Client: The target is the mini-circle protein from Actinomycetota.

Target sequence: MFAAPEDDPREGRPGRGERDTLEGYLRAYRQTLELKCAGLDPEGLAARSVAPSTLSLLGLVRHSANVECHWFRRVIEGRDVVDPFASDVDPDADFNGALANPGCVAEAFGAWHAEIDHAEGVLAGIENLGRRVPWRGEELEVRDIVVHLIEEYARHCGHADLLRERVDGRAGQ

Starting binder: MTEEQKAYVENSARRMKLVLEHALRKLEELGEDADPDAVARVLENAREQIDDALKALEKYLRQ

Predicted starting complex, target first:
């Protein structure tokens, strides 16, 4: 395991139904990405350490902030807002702007944590996960969106595992 | 201001330019006969993002 059990924030009780189960997995994966970034300097965070991929741990943090904003502010709340790390001209700005600079690192984590806090507030205000929201001319249930977020994070945590191992040799889930 | 602080401020300002440009585009799309609620929604969305960014910037610069 990447963290010892006593240091692992993902240690918790089994889920007690659909909502607790889904929110538990989402929280655990958010925490996993956080743990995979822990203890690295800006150079390690911005390293594109698995060539020829342009992925970096910092890029994944910036990407995750955009994904949180997209699904919670824009889709579930229906707000017409701009994602934190969007660009008019660069569709990969989330990854390309992930620079080895302490200010860039502070901004990325600050924005990501702010989007997580907002997303948790949105979910807390939804009485029924079966609530339907418009998406691309169709409707999605909120539970479908939460499962998609779990899938998104799980896939990127797998990327983070390899990126981190290439940076400093630390491995494990 | 340190180089670290300069980068943070520049990135924050760049993000807020995008927010303001987005709000401007939406107001232009609505036009002069826009529903007052639609105008208010555009302005409220922009205000929230700007307020969040100002709070984060202030906190960062005062640490």
């Amino acid at each position: 395991m990447f963290a010892a059990p006593e240091d692992d924030p993902r240690e918790g009780r089994p889920g007690r139904g659909e909502r607790d189960t889904l929110e538990g997995y989402l929280r655990a994966y958010r925490q996993t990405l956080e743990l995979k970034c822990a203890g690295l300097d800006p150079e390690g965070l911005a390293a594109r350490s698995v060539a020829p991929s342009t992925l970096s741990l910092l890029g994944l943090v910036r990407h995750s902030a955009n994904v949180e904003c997209h699904w919670f502010r824009r889709v579930i709340e229906g707000r017409d807002v701009v994602d934190p790390f969007a660009s008019d001209v660069d569709p990969d700005a989330d990854f390309n702007g992930a620079l080895a600079n302490p200010g860039c690192v502070a901004e990325a984590f600050g924005a990501w944590h702010a989007e997580i806090d907002h997303a948790e507030g949105v979910l807390a205000g939804i009485e029924n996960l079966g609530r339907r929201v418009p998406w691309r001319g169709e409707e999605l249930e909120v539970r479908d969106i939460v499962v998609h977020l779990i899938e998104e994070y799980a896939r990127h945590c797998g990327h983070a595992d390899l990126l981190r191992e290439r940076v400093d040799g630390r491995a494990g889930q | 201001m340190t180089e670290e602080q300069k980068a943070y401020v520049e990135n924050s300002a760049r993000r807020m330019k995008l927010v303001l440009e987005h709000a401007l585009r939406k107001l232009e799309e609505l036009g002069e006969d826009a529903d007052p609620d639609a105008v208010a929604r555009v302005l409220e969305n922009a205000r929230e993002q700007i307020d969040d960014a100002l709070k984060a910037l202030e906190k960062y610069l005062r640490q």

All structures and binding outcomes here come from computation, not from experiment.

The first step is Glu4Ser in the binder. How does it fare?

Consultant: It is superior by the score and becomes the reference, the design that further substitutions build on and are compared with. Both side chains, early in helix 1, rest against target Pro102, so the contacts alone do not explain the gain.

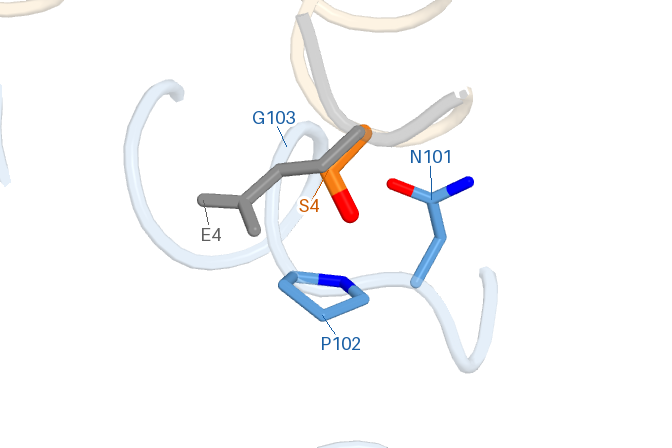
Glu4Ser beside target Asn101, Pro102 and Gly103, with the old side chain gray, the new one orange and target residues blue. These views use one predicted model apiece and draw its polar contacts as dashes; the text goes by what most predictions agree on, which may be fewer bonds.

Client: What about Val19Trp, further along helix 1?

Consultant: It is predicted to weaken binding greatly. Valine only grazes target Val82, and with tryptophan no reliable bound arrangement emerges. There is probably too little room for the large ring.

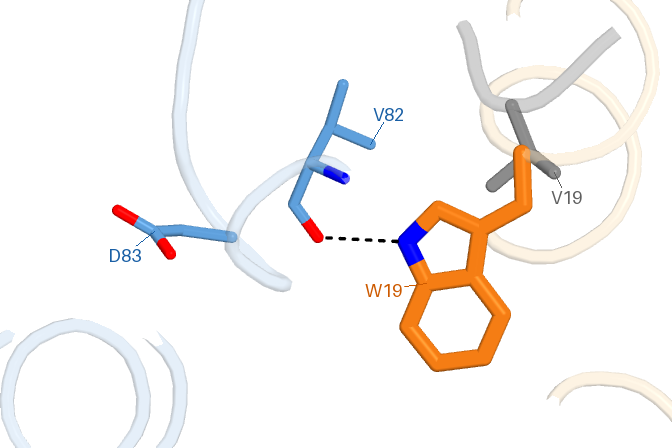
Val19Trp with target Val82 and Asp83.

Client: And Asn11Gly, in the same helix?

Consultant: This is predicted to strengthen binding and is carried forward. Asparagine's hydrogen bond to target Glu107 goes, but the backbone of binder Ser12 now bonds to that glutamate, and binder Ser4 bonds to the backbone of target Gly103. Removing the side chain may let the helix settle closer.

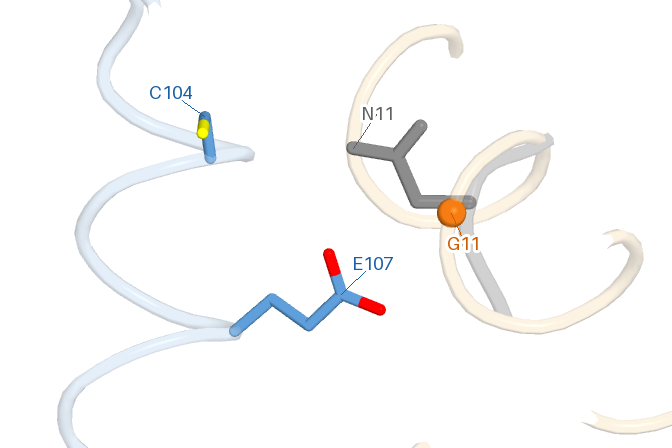
Asn11Gly with target Cys104 and Glu107.

Client: How does Ala23Leu compare?

Consultant: It is inferior by the score, so alanine stays. Neither residue at this helix 1 position keeps in contact with the target, leaving the loss unexplained.

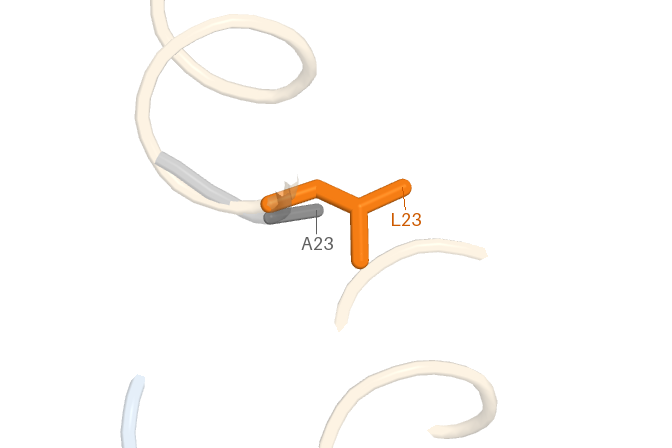
Ala23Leu, with no target residue near enough to draw.

Client: What happens with Arg15Pro?

Consultant: Predicted binding weakens sharply. In the reference, this arginine in the middle of helix 1 lies against target Pro84 and Phe85, hydrogen-bonds to the Pro84 backbone and forms a salt bridge with target Glu107. Proline yields no dependable complex, plausibly because it both removes these interactions and disrupts the helix.

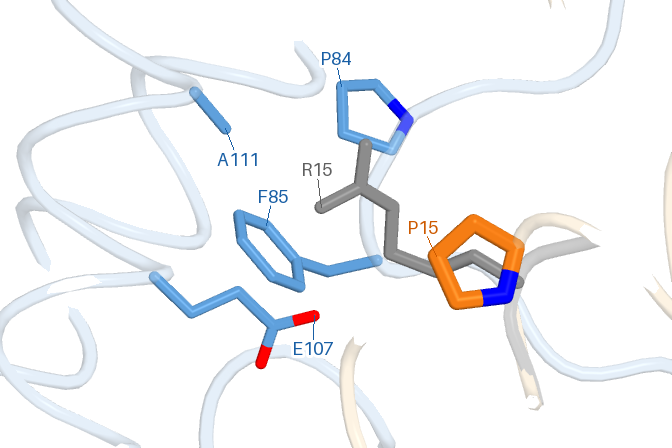
Arg15Pro laid onto the earlier design's pose, with target Pro84, Phe85, Glu107 and Ala111.

Client: Suppose Ser4Glu restores the original residue?

Consultant: That is far inferior by the score. Glutamate still meets target Pro102 but loses the hydrogen bond to target Gly103. New contacts elsewhere, including a salt bridge from binder Glu48 to target Arg73, do not compensate. A long, charged side chain may fit poorly here.

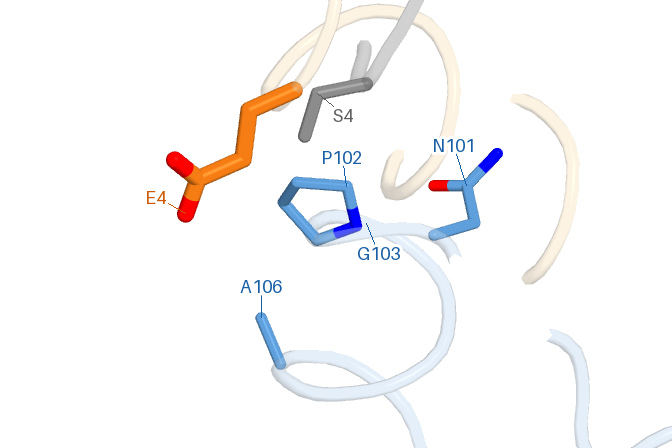
Ser4Glu with target Asn101, Pro102, Gly103 and Ala106.

Client: What does the pair Lys6Arg/Leu18Gln do in helix 1?

Consultant: It is superior by the score, and both substitutions join the reference. Position 6 makes no lasting target contact either way. Where leucine only brushes a target loop, Gln18 rests on its Val82 and hydrogen-bonds to its Ala86 backbone. Binder Arg15 gains bonds to the backbone of target Val82 and Asp83. The binder's Ser12 bond is lost, but its Glu21 no longer sits near the like-charged target Asp88. A polar amide may suit the loop's exposed backbone, though neither substitution is tested alone.

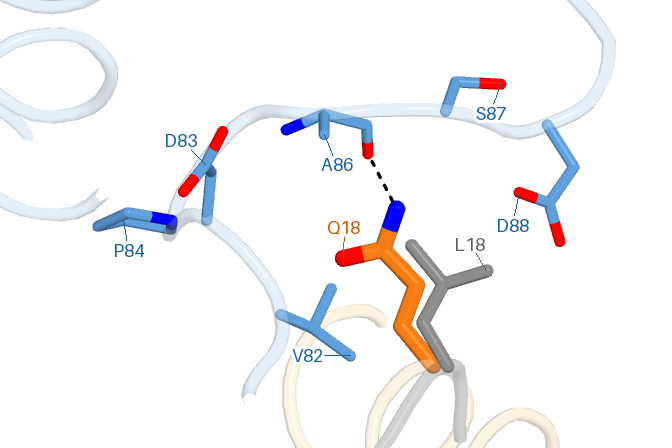
Leu18Gln with target Val82, Asp83, Pro84, Ala86, Ser87 and Asp88.

Client: And Tyr8Asn?

Consultant: It is predicted to weaken binding markedly, despite some new contacts elsewhere. The tyrosine reaches from helix 1 across Gly103, Ala106 and Glu107 on a target helix. Asparagine hardly reaches that surface, suggesting that the broad ring matters.

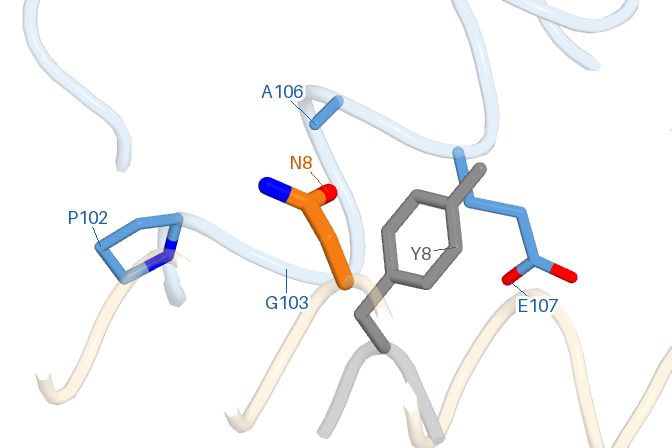
Tyr8Asn with target Pro102, Gly103, Ala106 and Glu107.

Client: How about Ser4Tyr/Asn45Val, one in each helix?

Consultant: By the score, this pair is much inferior. Tyr4 still touches target Pro102 and Val45 still touches target Val81, but the respective hydrogen bonds to target Gly103 and Arg79 vanish. Either substitution could be responsible.

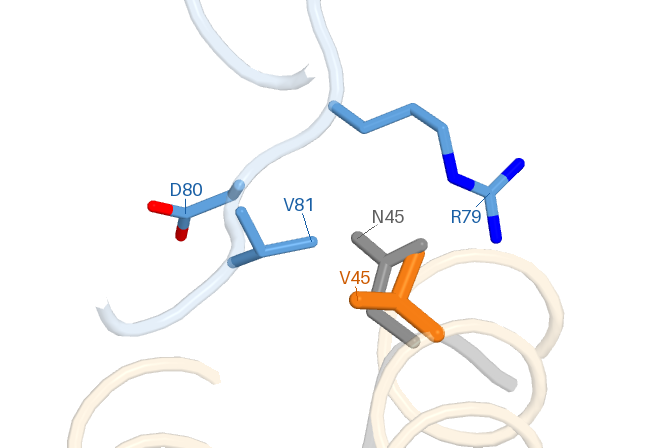
Asn45Val with target Arg79, Asp80 and Val81.

Client: What comes of Lys26Arg?

Consultant: The score is essentially unchanged, and the reference keeps lysine. Both residues form a salt bridge from late in helix 1 to target Asp80, so either positive group seems to serve. Binder Arg15 meanwhile trades its backbone bonds to target Val82 and Asp83 for contacts with target Phe85 and Glu107.

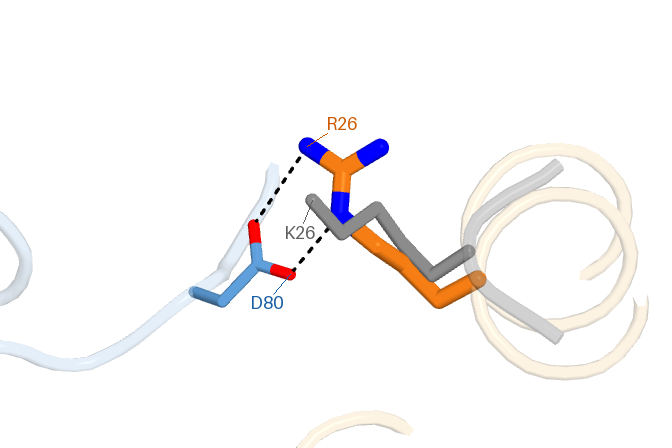
Lys26Arg with target Asp80.

Client: How does Tyr8Arg/Arg15Thr turn out?

Consultant: It is predicted to weaken binding severely, and the binder finds no convincing position on the target. The pair removes both the ring that covers target Gly103, Ala106 and Glu107 and the long side chain that bonds to the backbone of target Val82 and Asp83. Helix 1 probably loses two anchors at once, though this step cannot show how much each matters.

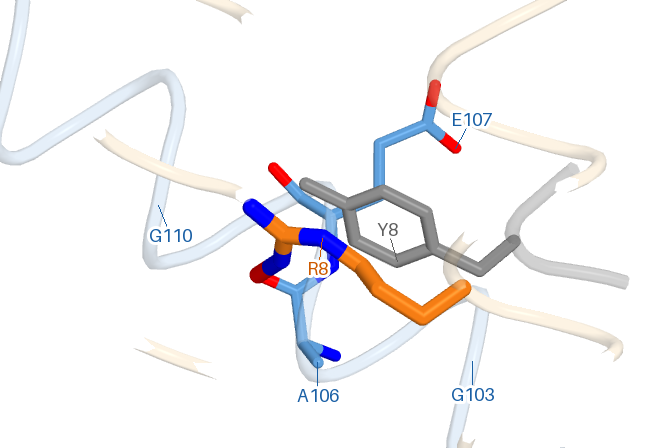
Tyr8Arg with target Gly103, Ala106, Glu107 and Gly110.

Client: And Gln49Arg, in helix 2?

Consultant: Binding is expected to weaken greatly. Glutamine lies against target Val81 and hydrogen-bonds to the target's Val82 backbone. Arginine exchanges these for a salt bridge with target Glu115, while approaching the positive target Arg73. Repulsion and a looser hold on the loop, where binder Arg15 also loses its backbone bonds, probably outweigh the new bridge.

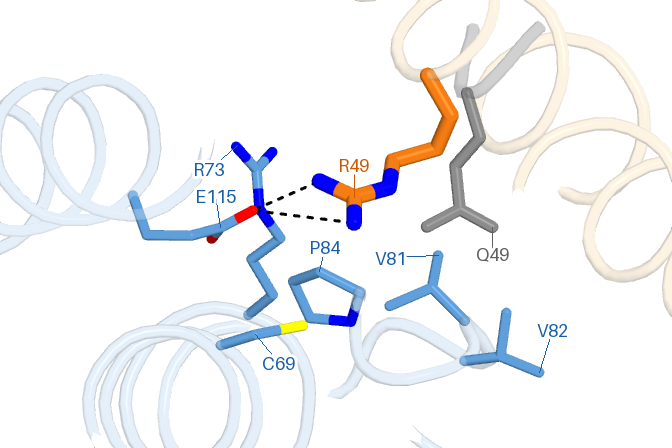
Gln49Arg with target Cys69, Arg73, Val81, Val82, Pro84 and Glu115.

Client: Where does Ala7Met/Val19Leu land?

Consultant: It is far inferior by the score. Both larger helix 1 residues gain contact, Met7 with target Asn101 and Leu19 with target Val82, while binder His22 stops resting against target Asp80. Added bulk may disturb the fit, but the two effects cannot be separated here.

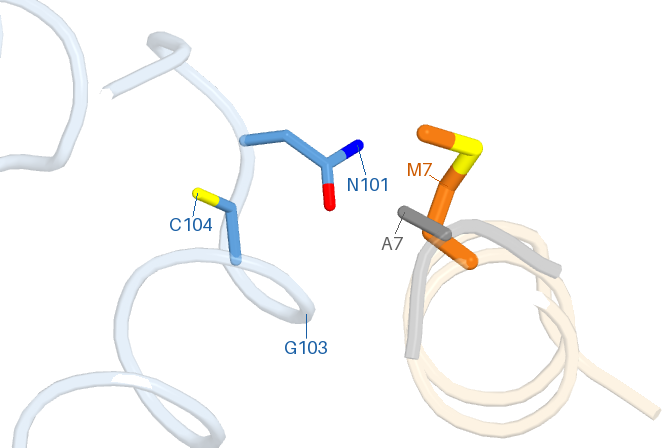
Ala7Met with target Asn101, Gly103 and Cys104.

Client: What about Arg15Val?

Consultant: The prediction is much weaker binding, with no trustworthy placement of the binder. Valine's short, nonpolar side chain cannot replace arginine's hydrogen bonds to the backbone of target Val82 and Asp83. This suggests that the proline result reflects more than helix disruption.

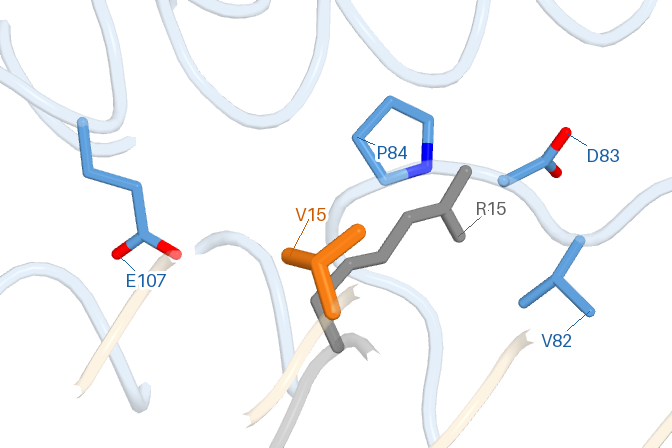
Arg15Val with target Val82, Asp83, Pro84 and Glu107.

Client: How does Ser4Ala do?

Consultant: It is about level by the score, so serine stays. Alanine keeps the contact with target Pro102 without the hydrogen bond to target Gly103. Small size therefore seems more important than that bond, which also fits the glutamate and tyrosine variants.

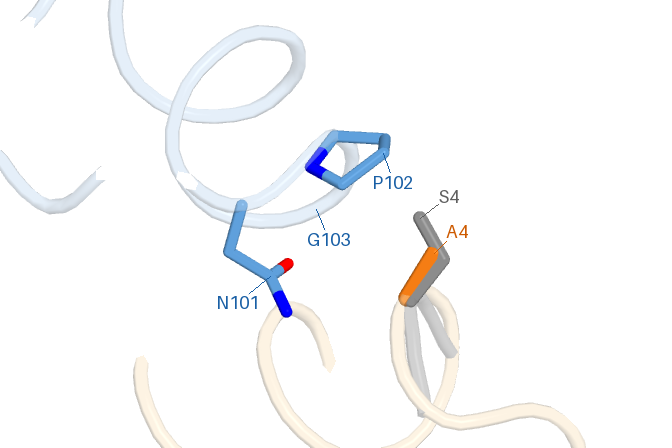
Ser4Ala with target Asn101, Pro102 and Gly103.

Client: And Ala7Leu?

Consultant: This step is predicted to weaken binding. Alanine skims target Asn101 and Cys104. Leucine presses on Asn101, but binder Arg15 loses its contact with target Pro84. As in the pair containing methionine, extra bulk may keep the helix from seating well.

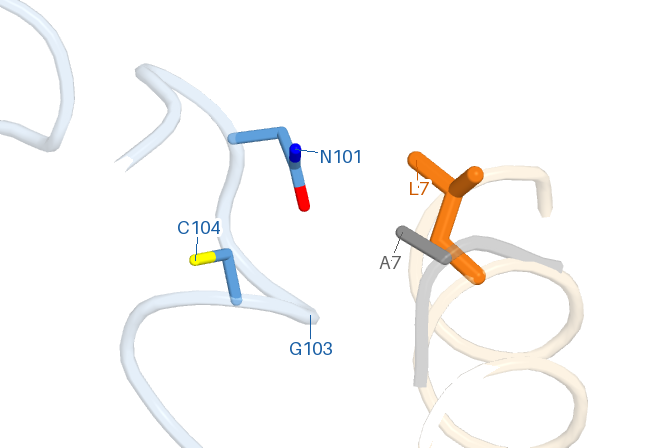
Ala7Leu with target Asn101, Gly103 and Cys104.

Client: What follows from Arg15Tyr/His22Arg?

Consultant: The pair is far inferior by the score, and the binder shifts position. Tyr15 hydrogen-bonds to target Glu115 instead of the loop backbone, while position 22 leaves target Asp80 for the backbone of target Asp83 and Pro84. Binder Tyr8 slides from its usual patch to target Gly110. The new contacts apparently cannot replace the old arrangement.

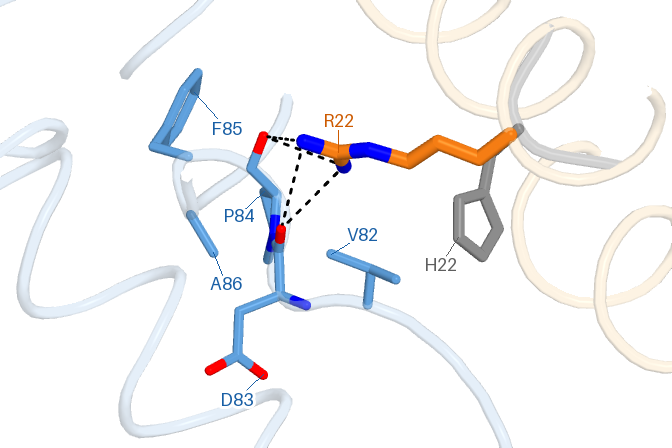
His22Arg, with the old binder laid onto the new pose, beside target Val82, Asp83, Pro84, Phe85 and Ala86.

Client: And His22Arg by itself?

Consultant: It is predicted to weaken binding substantially. Histidine hydrogen-bonds to target Asp80 and nestles against it and target Val82. Arginine keeps the Val82 contact and forms a salt bridge with Asp80, but binder Asn45 loses touch with target Val81. The compact ring may fit this loop better than a long, charged chain.

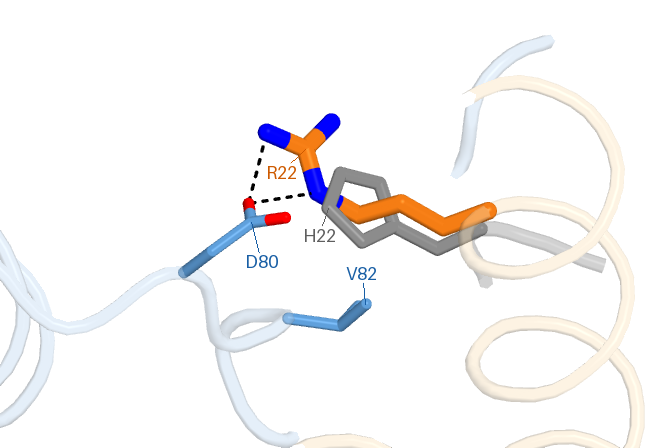
His22Arg with target Asp80 and Val82.

Client: What does Tyr8His give?

Consultant: A design much inferior by the score. Histidine touches the same target residues as tyrosine, Gly103, Ala106 and Glu107, so those contacts do not explain the drop. Its smaller, more polar ring may cover them less well. Elsewhere some contacts appear, but binder Asn45 loses its hydrogen bond to target Arg79.

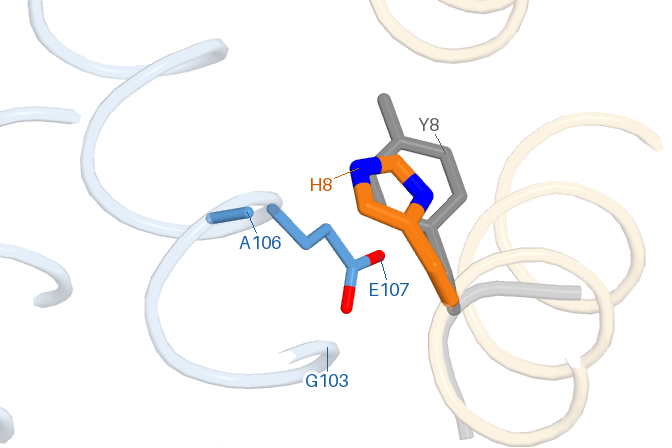
Tyr8His with target Gly103, Ala106 and Glu107.

Client: Which design is best overall?

Consultant: The one carrying Glu4Ser/Lys6Arg/Asn11Gly/Leu18Gln, which is far superior to the start by the score and has a confidently predicted interface.

Final binder: MTESQRAYVEGSARRMKQVLEHALRKLEELGEDADPDAVARVLENAREQIDDALKALEKYLRQ

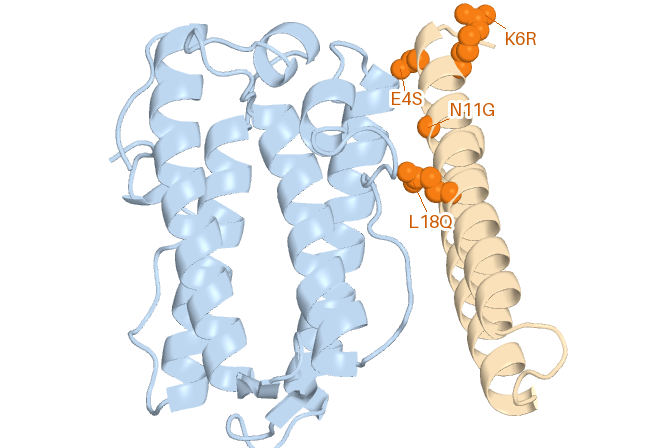
The whole final complex, with the target pale blue, the binder pale orange and side chains that differ from the start as orange spheres.

Client: So what does this target want from a binder?

Consultant: The predictions favor a large aromatic residue, Tyr8, against the target helix at Gly103, Ala106 and Glu107, with binder Tyr60 also meeting Ala106. Along the target loop, they favor side chains that hydrogen-bond to backbone: the binder's Arg15, Gln49 and probably Gln18. Target Asp80 is best met by histidine at binder position 22, with lysine or arginine at 26. Binder Asn45 and Glu48 engage target Arg79, and binder Arg25 pairs with target Asp88, though none of these is tested alone.

The predictions also favor small residues at binder positions 4, 7 and 11. They argue against extra bulk at 19 or 23, proline within helix 1, and replacing Tyr8, Arg15, His22 or Gln49, even when the replacement offers a new salt bridge.